# A nanobody against an Actinopolyspora Hpt domain-containing protein

The surface that this nanobody covers on an Hpt domain-containing protein from Actinopolyspora is formed by several strands, a neighbouring helix and the adjoining loops. It mixes nonpolar side chains and glycines with charged arginines and glutamates.

Target sequence: MSDNEILAAEHAPSEPLGDAAEFAALVESFVREQAPRVFALVEEVGERADAEIFAWGLALAEHAEVFGAAGRMRGSFGSAESACEVLGMARELRLVWLPQT

Starting nanobody sequence: QLQLVESGGGLVQPGGSLRLSCEASGFTFSTDGMGWYRQAPGKQRELVAFIRSDGRTKYADSVKGRFTISRDNAKNTVYLQMNSLRPEDTAIYYCAALGVVDGWWQFYWGKGTPVTVSS

Computed backbone of the complex, before any changes:
Amino acid sequence: MSDNEILAAEHAPSEPLGDAAEFAALVESFVREQAPRVFALVEEVGERADAEIFAWGLALAEHAEVFGAAGRMRGSFGSAESACEVLGMARELRLVWLPQT
Amino acid sequence: QLQLVESGGGLVQPGGSLRLSCEASGFTFSTDGMGWYRQAPGKQRELVAFIRSDGRTKYADSVKGRFTISRDNAKNTVYLQMNSLRPEDTAIYYCAALGVVDGWWQFYWGKGTPVTVSS
């Protein structure tokens, strides 16, 4: 039974989905399918003269969580774009998405 | 607890000038920056000018050369000098502040001060 067939099959919630190795593979596949998108907010220094990572972020289903690269600052925003817009009022920021795989 | 109080709005003829002030109170820390947004009837709120805690400034293209933002860090106050006012500058002007409180980025809005440019 493939990993996709195990996850797609109707299964009683109290029953194991497979042996330990099969379950570990199913969990890993599930995590990859649910993974948030990773982004960075990159601060432009000067007029296109230099760049630094200001913050990292995770774009979740309904919001984005952002973490300062240099300090322990953090924030919650409605989206990655909203985070870039709000924090970008005080600095020159560019939103950069990391590829999902 | 944290408040932004705008003043200086009003009615002015085209070509006239106004100076807006915004005092932040309840802050015991340096803000990341302060500035002004505006919202005309039927339009979305837009950035007008922003001044960072290090003194660097940012202006909307529509106001460059006519508006000047400045800050008095000792008073936690930001000013917007608006010269050569035009009817299209008519809007409610909102003070805004971006800072960090207990490790969290926080964004604050004032209640707004109306500016009308009309003959």

All structures and binding outcomes here are computer predictions, not measurements. Residues are numbered sequentially along each chain, without an antibody numbering scheme. Every swap is in the nanobody, and each variant is compared with the working design, the best one up to that point.

Variant 1. Arg52Tyr, in the binding loop CDR2, gives a poorer predicted binder. The arginine rests against target Ala90 at the end of the helix, whereas the tyrosine variant cannot be placed reliably. A rigid ring may fit this spot less easily than a flexible chain.

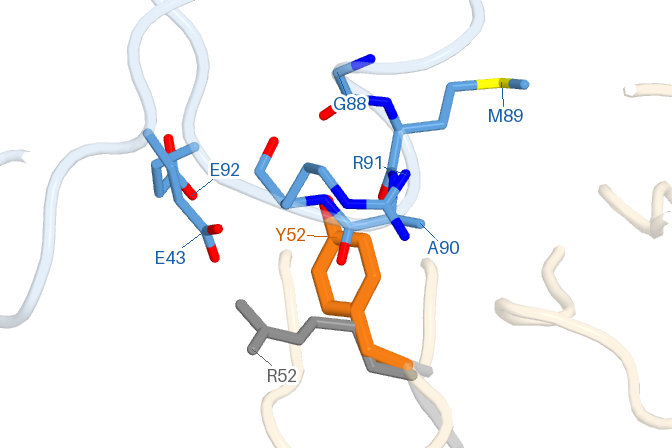
Arg52Tyr is laid onto the earlier design's pose, with the old side chain gray, the new one orange and target residues, including Ala90 and Arg91, blue. Here and below, any dashes link polar atoms that lie close in one sampled model; some don't hold up in repeat predictions, and the text doesn't count them.

Variant 2. With Val100Phe in CDR3, predicted affinity falls. Valine makes a nonpolar contact with Met73 in a target loop. Phenylalanine is also nonpolar, so its bulk is the likelier difficulty, although the modelled complex is too uncertain to show a clash.

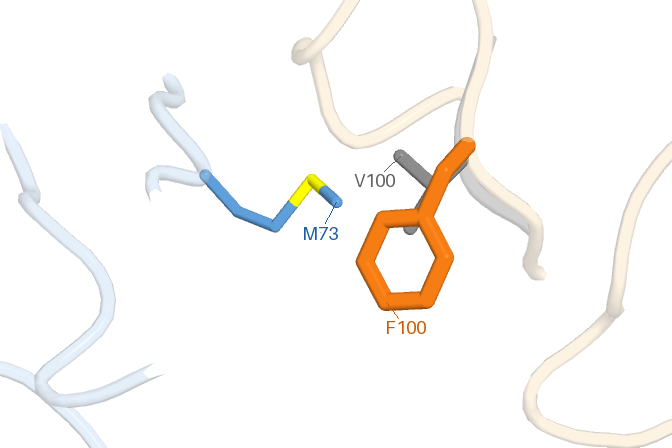
Val100Phe is shown beside target Met73.

Variant 3. Pairing Asp32Leu in CDR1 with Leu98Ile in CDR3 leaves predicted affinity about the same, and neither swap is kept. In the working design, Asp32 forms a salt bridge with target Arg91, and Leu98 lies against target Leu87. The variant has no dependable pose, but leucine cannot form a salt bridge, which hints that this one is dispensable.

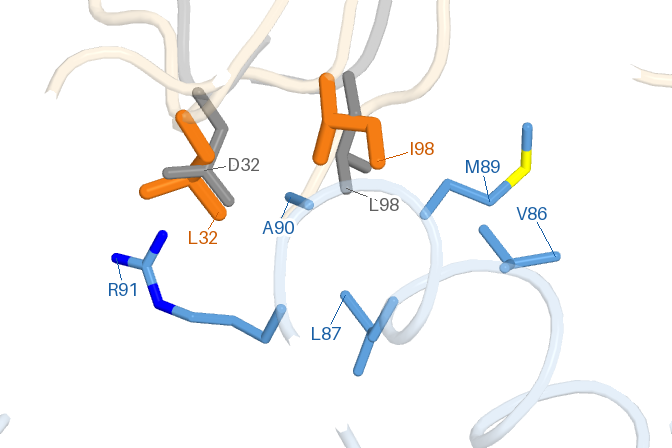
Asp32Leu and Leu98Ile appear with target Val86, Leu87, Met89 and Arg91.

Variant 4. Leu98Gln and Trp105Lys, both in CDR3, together make a poorer predicted binder. Trp105 lies among target Phe54, Val66, Gly68, Met73, Arg74 and Leu87, the last of which also meets the nanobody's Leu98. The new contacts are uncertain. Polar side chains probably suit this largely nonpolar patch badly, but the effect cannot be assigned to either swap.

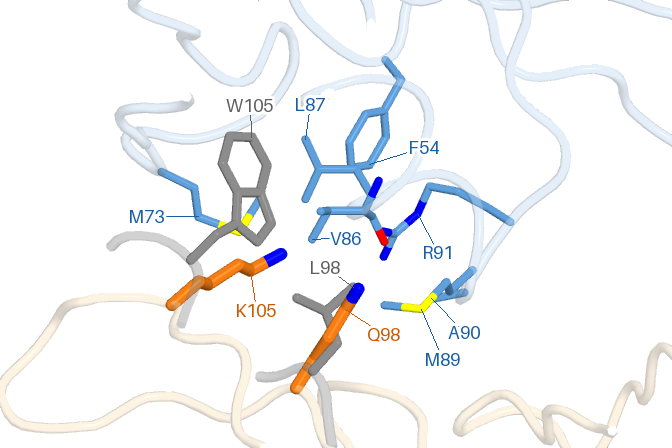
Leu98Gln and Trp105Lys are laid onto the earlier pose near target Phe54, Met73 and Leu87.

Variant 5. Leu98Val alone yields a comparable predicted binder, and the working design keeps leucine. The shorter valine loses target Leu87 and only grazes Met89, while the nanobody's Phe107 picks up target Phe77. Position 98 seems to allow some variety of aliphatic shape.

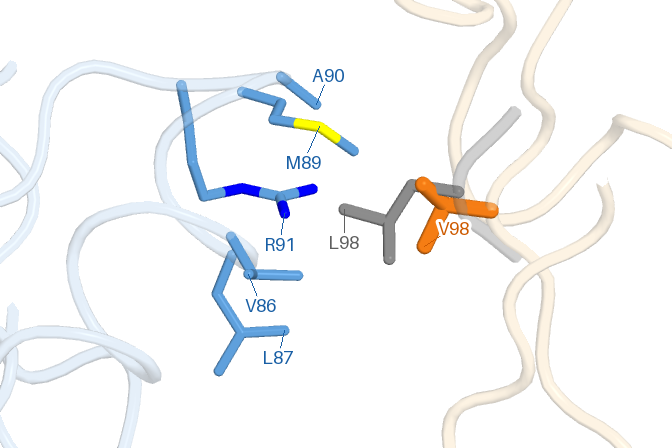
Leu98Val is shown with target Val86, Leu87 and Met89.

Variant 6. Predicted affinity falls with Trp105Val. Besides its broad side-chain contacts, the tryptophan forms a backbone-to-backbone hydrogen bond with target Arg74. No reliable arrangement emerges for valine, which is nonpolar but presumably too small to span the strands and the helix.

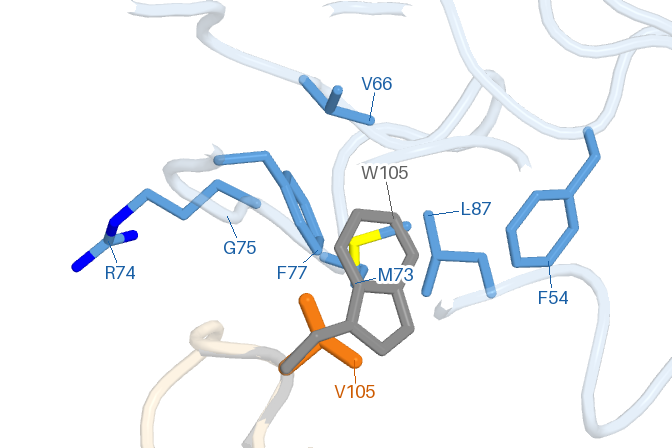
Trp105Val appears among target Phe54, Val66, Met73, Arg74 and Leu87.

Variant 7. Phe107Tyr, in CDR3, produces a better predicted binder and becomes the working design. Phenylalanine touches target Val86 and Met89; tyrosine keeps Val86 and meets target Phe77 instead of Met89. Elsewhere, the nanobody's Ala96 now contacts Met89, its framework Tyr37 hydrogen bonds to the backbone of target Glu85, and its Trp105 leaves target Gly68. The added hydroxyl has no evident partner in this model, so the gain may come from a resettling of the interface.

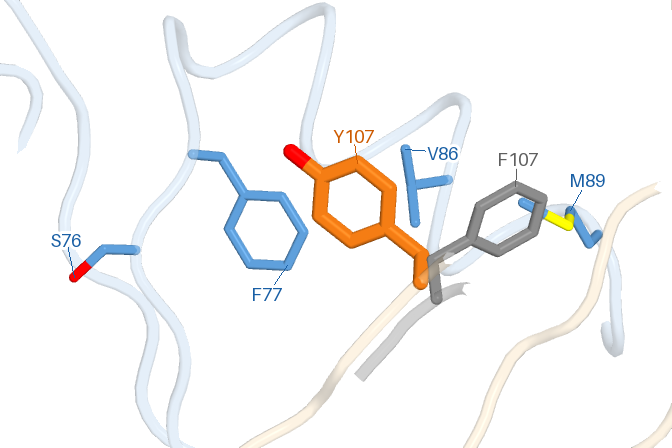
Phe107Tyr is shown with target Ser76, Phe77, Val86 and Met89.

Variant 8. When Phe50Leu and Lys58Leu are combined in CDR2, predicted affinity falls. Phe50 covers target Met89 and Ala90, while leucine reaches only Met89. In the working design, Lys58 hydrogen bonds to the backbone of target Gly88 and Arg91 and forms a salt bridge with target Glu92; leucine there has no lasting contact. The nanobody's Tyr37 also loses its hydrogen bond, and extra packing by its Arg52 and Trp105 apparently does not compensate. Either swap could be responsible.

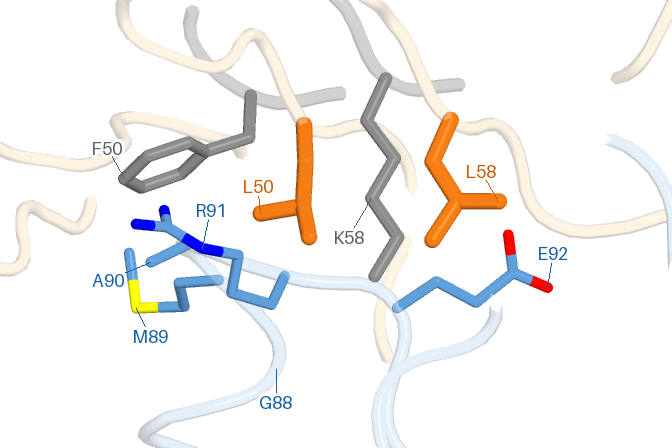
Phe50Leu and Lys58Leu appear alongside target Gly88 through Glu92.

Variant 9. Lys58Trp makes a far poorer predicted binder, whose position on the target is unresolved. Lysine offers a positive group on a slender chain, well matched to backbone carbonyls and target Glu92. A bulky, neutral indole is unlikely to serve the same partners.

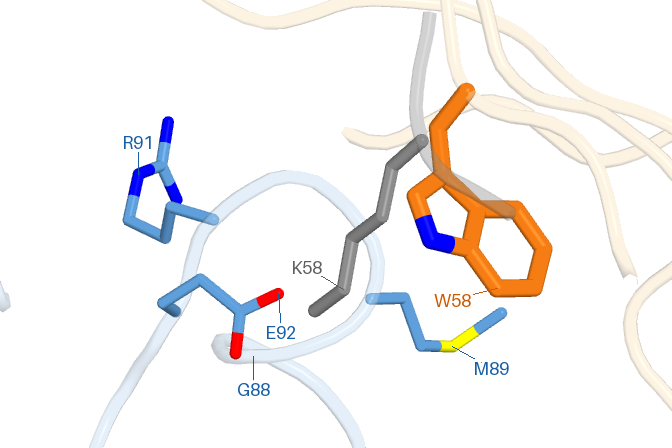
Lys58Trp is shown near target Gly88, Arg91 and Glu92.

Variant 10. On its own, Phe50Met lowers predicted affinity. Methionine still touches target Met89 and Ala90, but the nanobody loses the Tyr37 hydrogen bond and the Ala96 contact. Its Arg52 also settles against Ala90, close to the like charge of target Arg91. The flat phenyl ring may hold the helix in a position that a flexible chain does not.

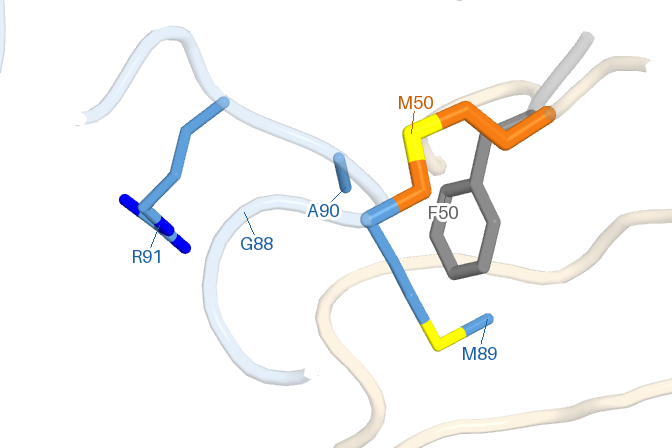
Phe50Met appears with target Met89, Ala90 and Arg91.

Variant 11. With Trp104Asn in CDR3, predicted affinity falls steeply. Tryptophan lies across target Arg74 and Gly75, where glycine's lack of a side chain leaves the strand open to a flat ring. Asparagine keeps only Arg74, and the nanobody's Tyr37 loses its hydrogen bond, although Trp105 regains target Gly68. Reduced cover of the strand is a plausible cause.

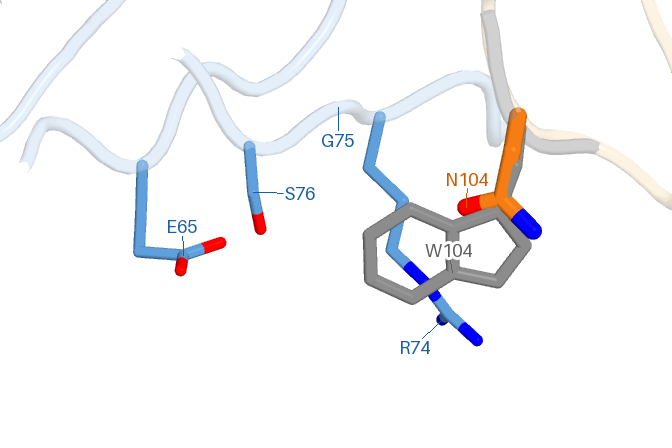
Trp104Asn is shown with target Glu65, Arg74, Gly75 and Ser76.

Variant 12. Lys58Glu gives a much poorer predicted binder. The swap reverses the charge that pairs with target Glu92 and removes the donor for the backbone hydrogen bonds. Repulsion is a reasonable inference, though there is no trustworthy pose to confirm it.

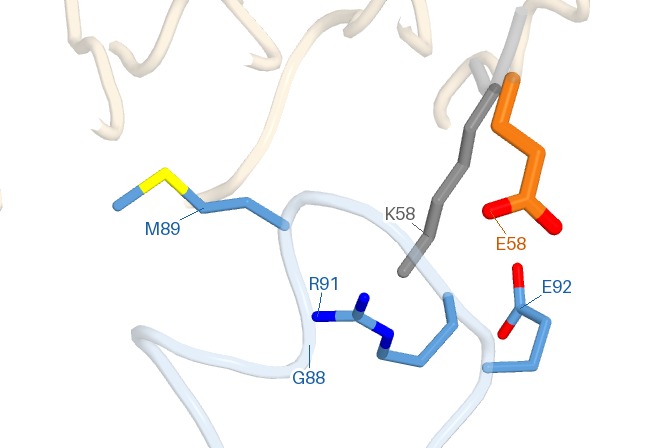
Lys58Glu is laid onto the earlier pose beside target Gly88, Arg91 and Glu92.

Variant 13. Trp104Gln brings a fall in predicted affinity. Glutamine only brushes target Arg74 and misses Gly75, while the nanobody's Trp105 again reaches target Gly68. Like asparagine, it seems a weak substitute for the broad ring. The Tyr37 hydrogen bond survives here, which may be why the fall is smaller.

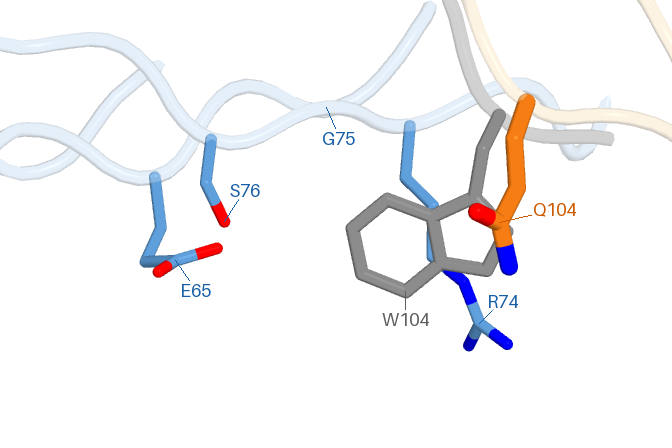
Trp104Gln appears near target Arg74 and Gly75.

Variant 14. For Lys58Gln, predicted affinity falls sharply, and the model finds no convincing placement. Glutamine can donate hydrogen bonds but cannot replace the salt bridge to target Glu92. This suggests that polarity without positive charge is insufficient at position 58.

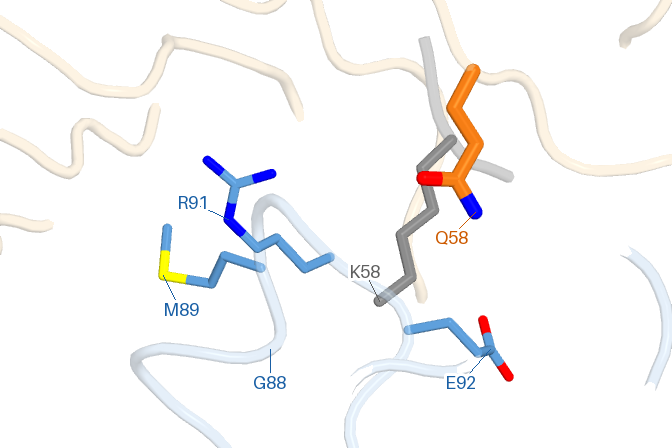
Lys58Gln is shown with target Gly88, Met89, Arg91 and Glu92.

Variant 15. Trp105Tyr results in a far poorer predicted binder. The working design's tryptophan contacts target Phe54, Met73, Arg74 and Leu87, while the tyrosine's contacts cannot be established. Aromatic character alone appears inadequate, perhaps because tyrosine is smaller and brings a hydroxyl into nonpolar surroundings.

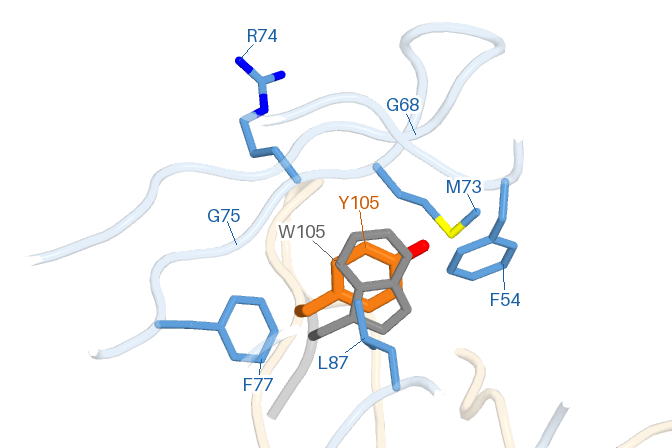
Trp105Tyr appears among target Phe54, Met73, Arg74, Phe77 and Leu87.

Variant 16. Trp105Glu causes a large fall in predicted affinity and leaves the binding geometry in doubt. A carboxylate in the tryptophan's place would have to shed water beside target Phe54 and Leu87, while offering them little nonpolar surface. Both effects probably count against it.

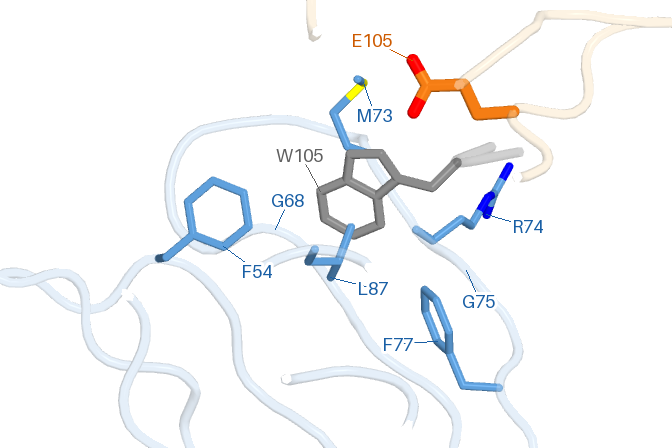
Trp105Glu is laid onto the earlier pose with target Phe54, Met73, Arg74 and Leu87.

Variant 17. The Trp104Asp variant is a much poorer predicted binder. Aspartate could in principle pair with target Arg74, but no well-defined complex results. As with the two amides, the likely cost is the loss of the ring that covers target Arg74 and Gly75.

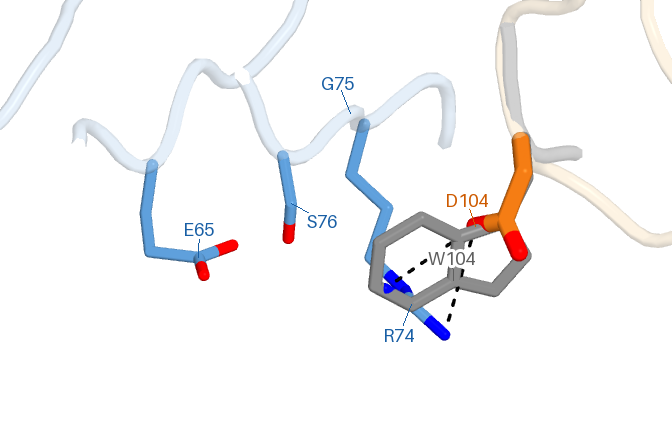
Trp104Asp is shown near target Glu65, Arg74 and Gly75.

Variant 18. With Arg52Ser and Lys58Arg together in CDR2, predicted affinity rises, and both swaps enter the working design. Arg52 by now only skims target Ala90, and serine makes no persistent contact. Arg58 retains the salt bridge to target Glu92, hydrogen bonds to the backbone of target Gly88 and Met89, and lies along Ala90 and Arg91. Its broad guanidinium group may suit the carbonyls at the helix end, while serine may relieve repulsion near Arg91. Neither swap is tested alone, so the gain belongs to the pair.

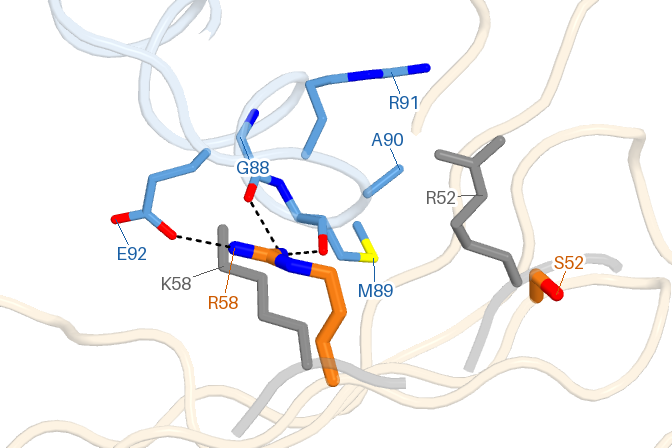
Arg52Ser and Lys58Arg appear alongside target Gly88 through Glu92.

Variant 19. Asp32Tyr, in CDR1, gives a better predicted binder and is carried forward. The salt bridge to target Arg91 disappears, and the tyrosine finds no regular partner on the target. Elsewhere, the nanobody's Tyr107 gains a hydrogen bond to the backbone of target Ser76. The contacts at position 32 do not explain the improvement, which may be indirect.

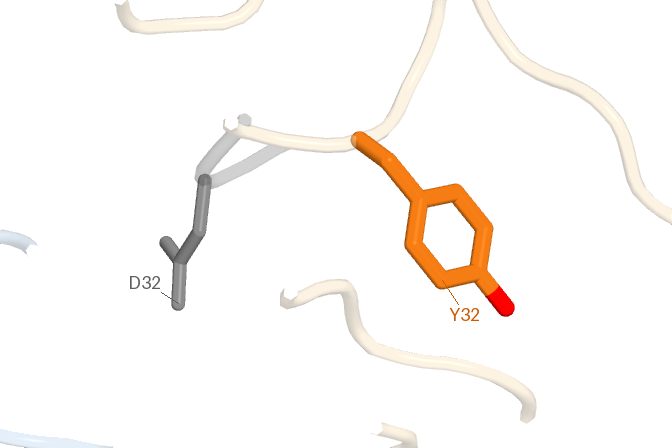
Asp32Tyr is shown with the old binder laid onto the new pose and no target residue close enough to draw.

The best design overall is variant 19, which carries Asp32Tyr, Arg52Ser, Lys58Arg and Phe107Tyr. It is a far better predicted binder than the starting nanobody, and its interface is modelled with confidence.

Final nanobody sequence: QLQLVESGGGLVQPGGSLRLSCEASGFTFSTYGMGWYRQAPGKQRELVAFISSDGRTRYADSVKGRFTISRDNAKNTVYLQMNSLRPEDTAIYYCAALGVVDGWWQYYWGKGTPVTVSS

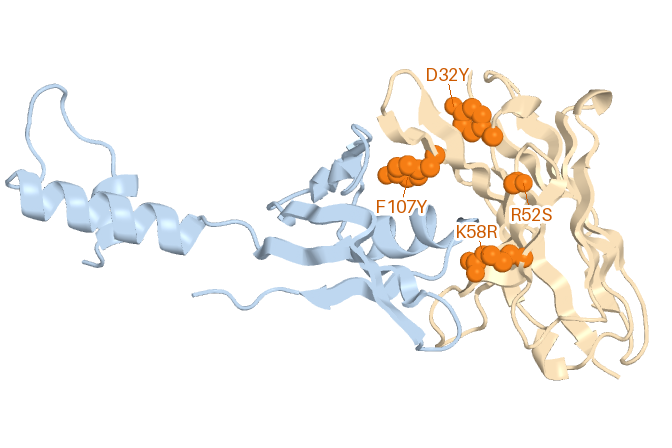
The whole final complex shows the target in pale blue and the nanobody in pale orange, with side chains that differ from the start as orange spheres.

Along the target's strands, the predictions favor tryptophan at nanobody positions 104 and 105. Trp104 covers target Arg74 and Gly75, and Trp105 meets target Phe54, Val66, Met73, Phe77 and Leu87, while the backbones of the nanobody's Gly103 and Trp105 pair with that of Arg74. Tyrosine is preferred to phenylalanine at 107, where it ultimately combines packing with a hydrogen bond. Compact valine suits position 100, and either leucine or valine serves at 98.

Along the helix, the predictions favor the ring of Phe50 over target Met89 and Ala90, and a long, positive side chain at 58 that reaches both backbone carbonyls and target Glu92. The best combination tried is Arg58 with Ser52. The nanobody's framework adds contacts that no swap tests: Tyr37, Arg45 and Trp109 gather around target Glu85, and Leu47 touches Met89. A salt bridge from position 32 appears unnecessary.

The changes to avoid, on these predictions, are smaller or more polar replacements for either CDR3 tryptophan, a neutral or negative residue at 58, loss of the ring at 50, and bulky rings at 52 or 100.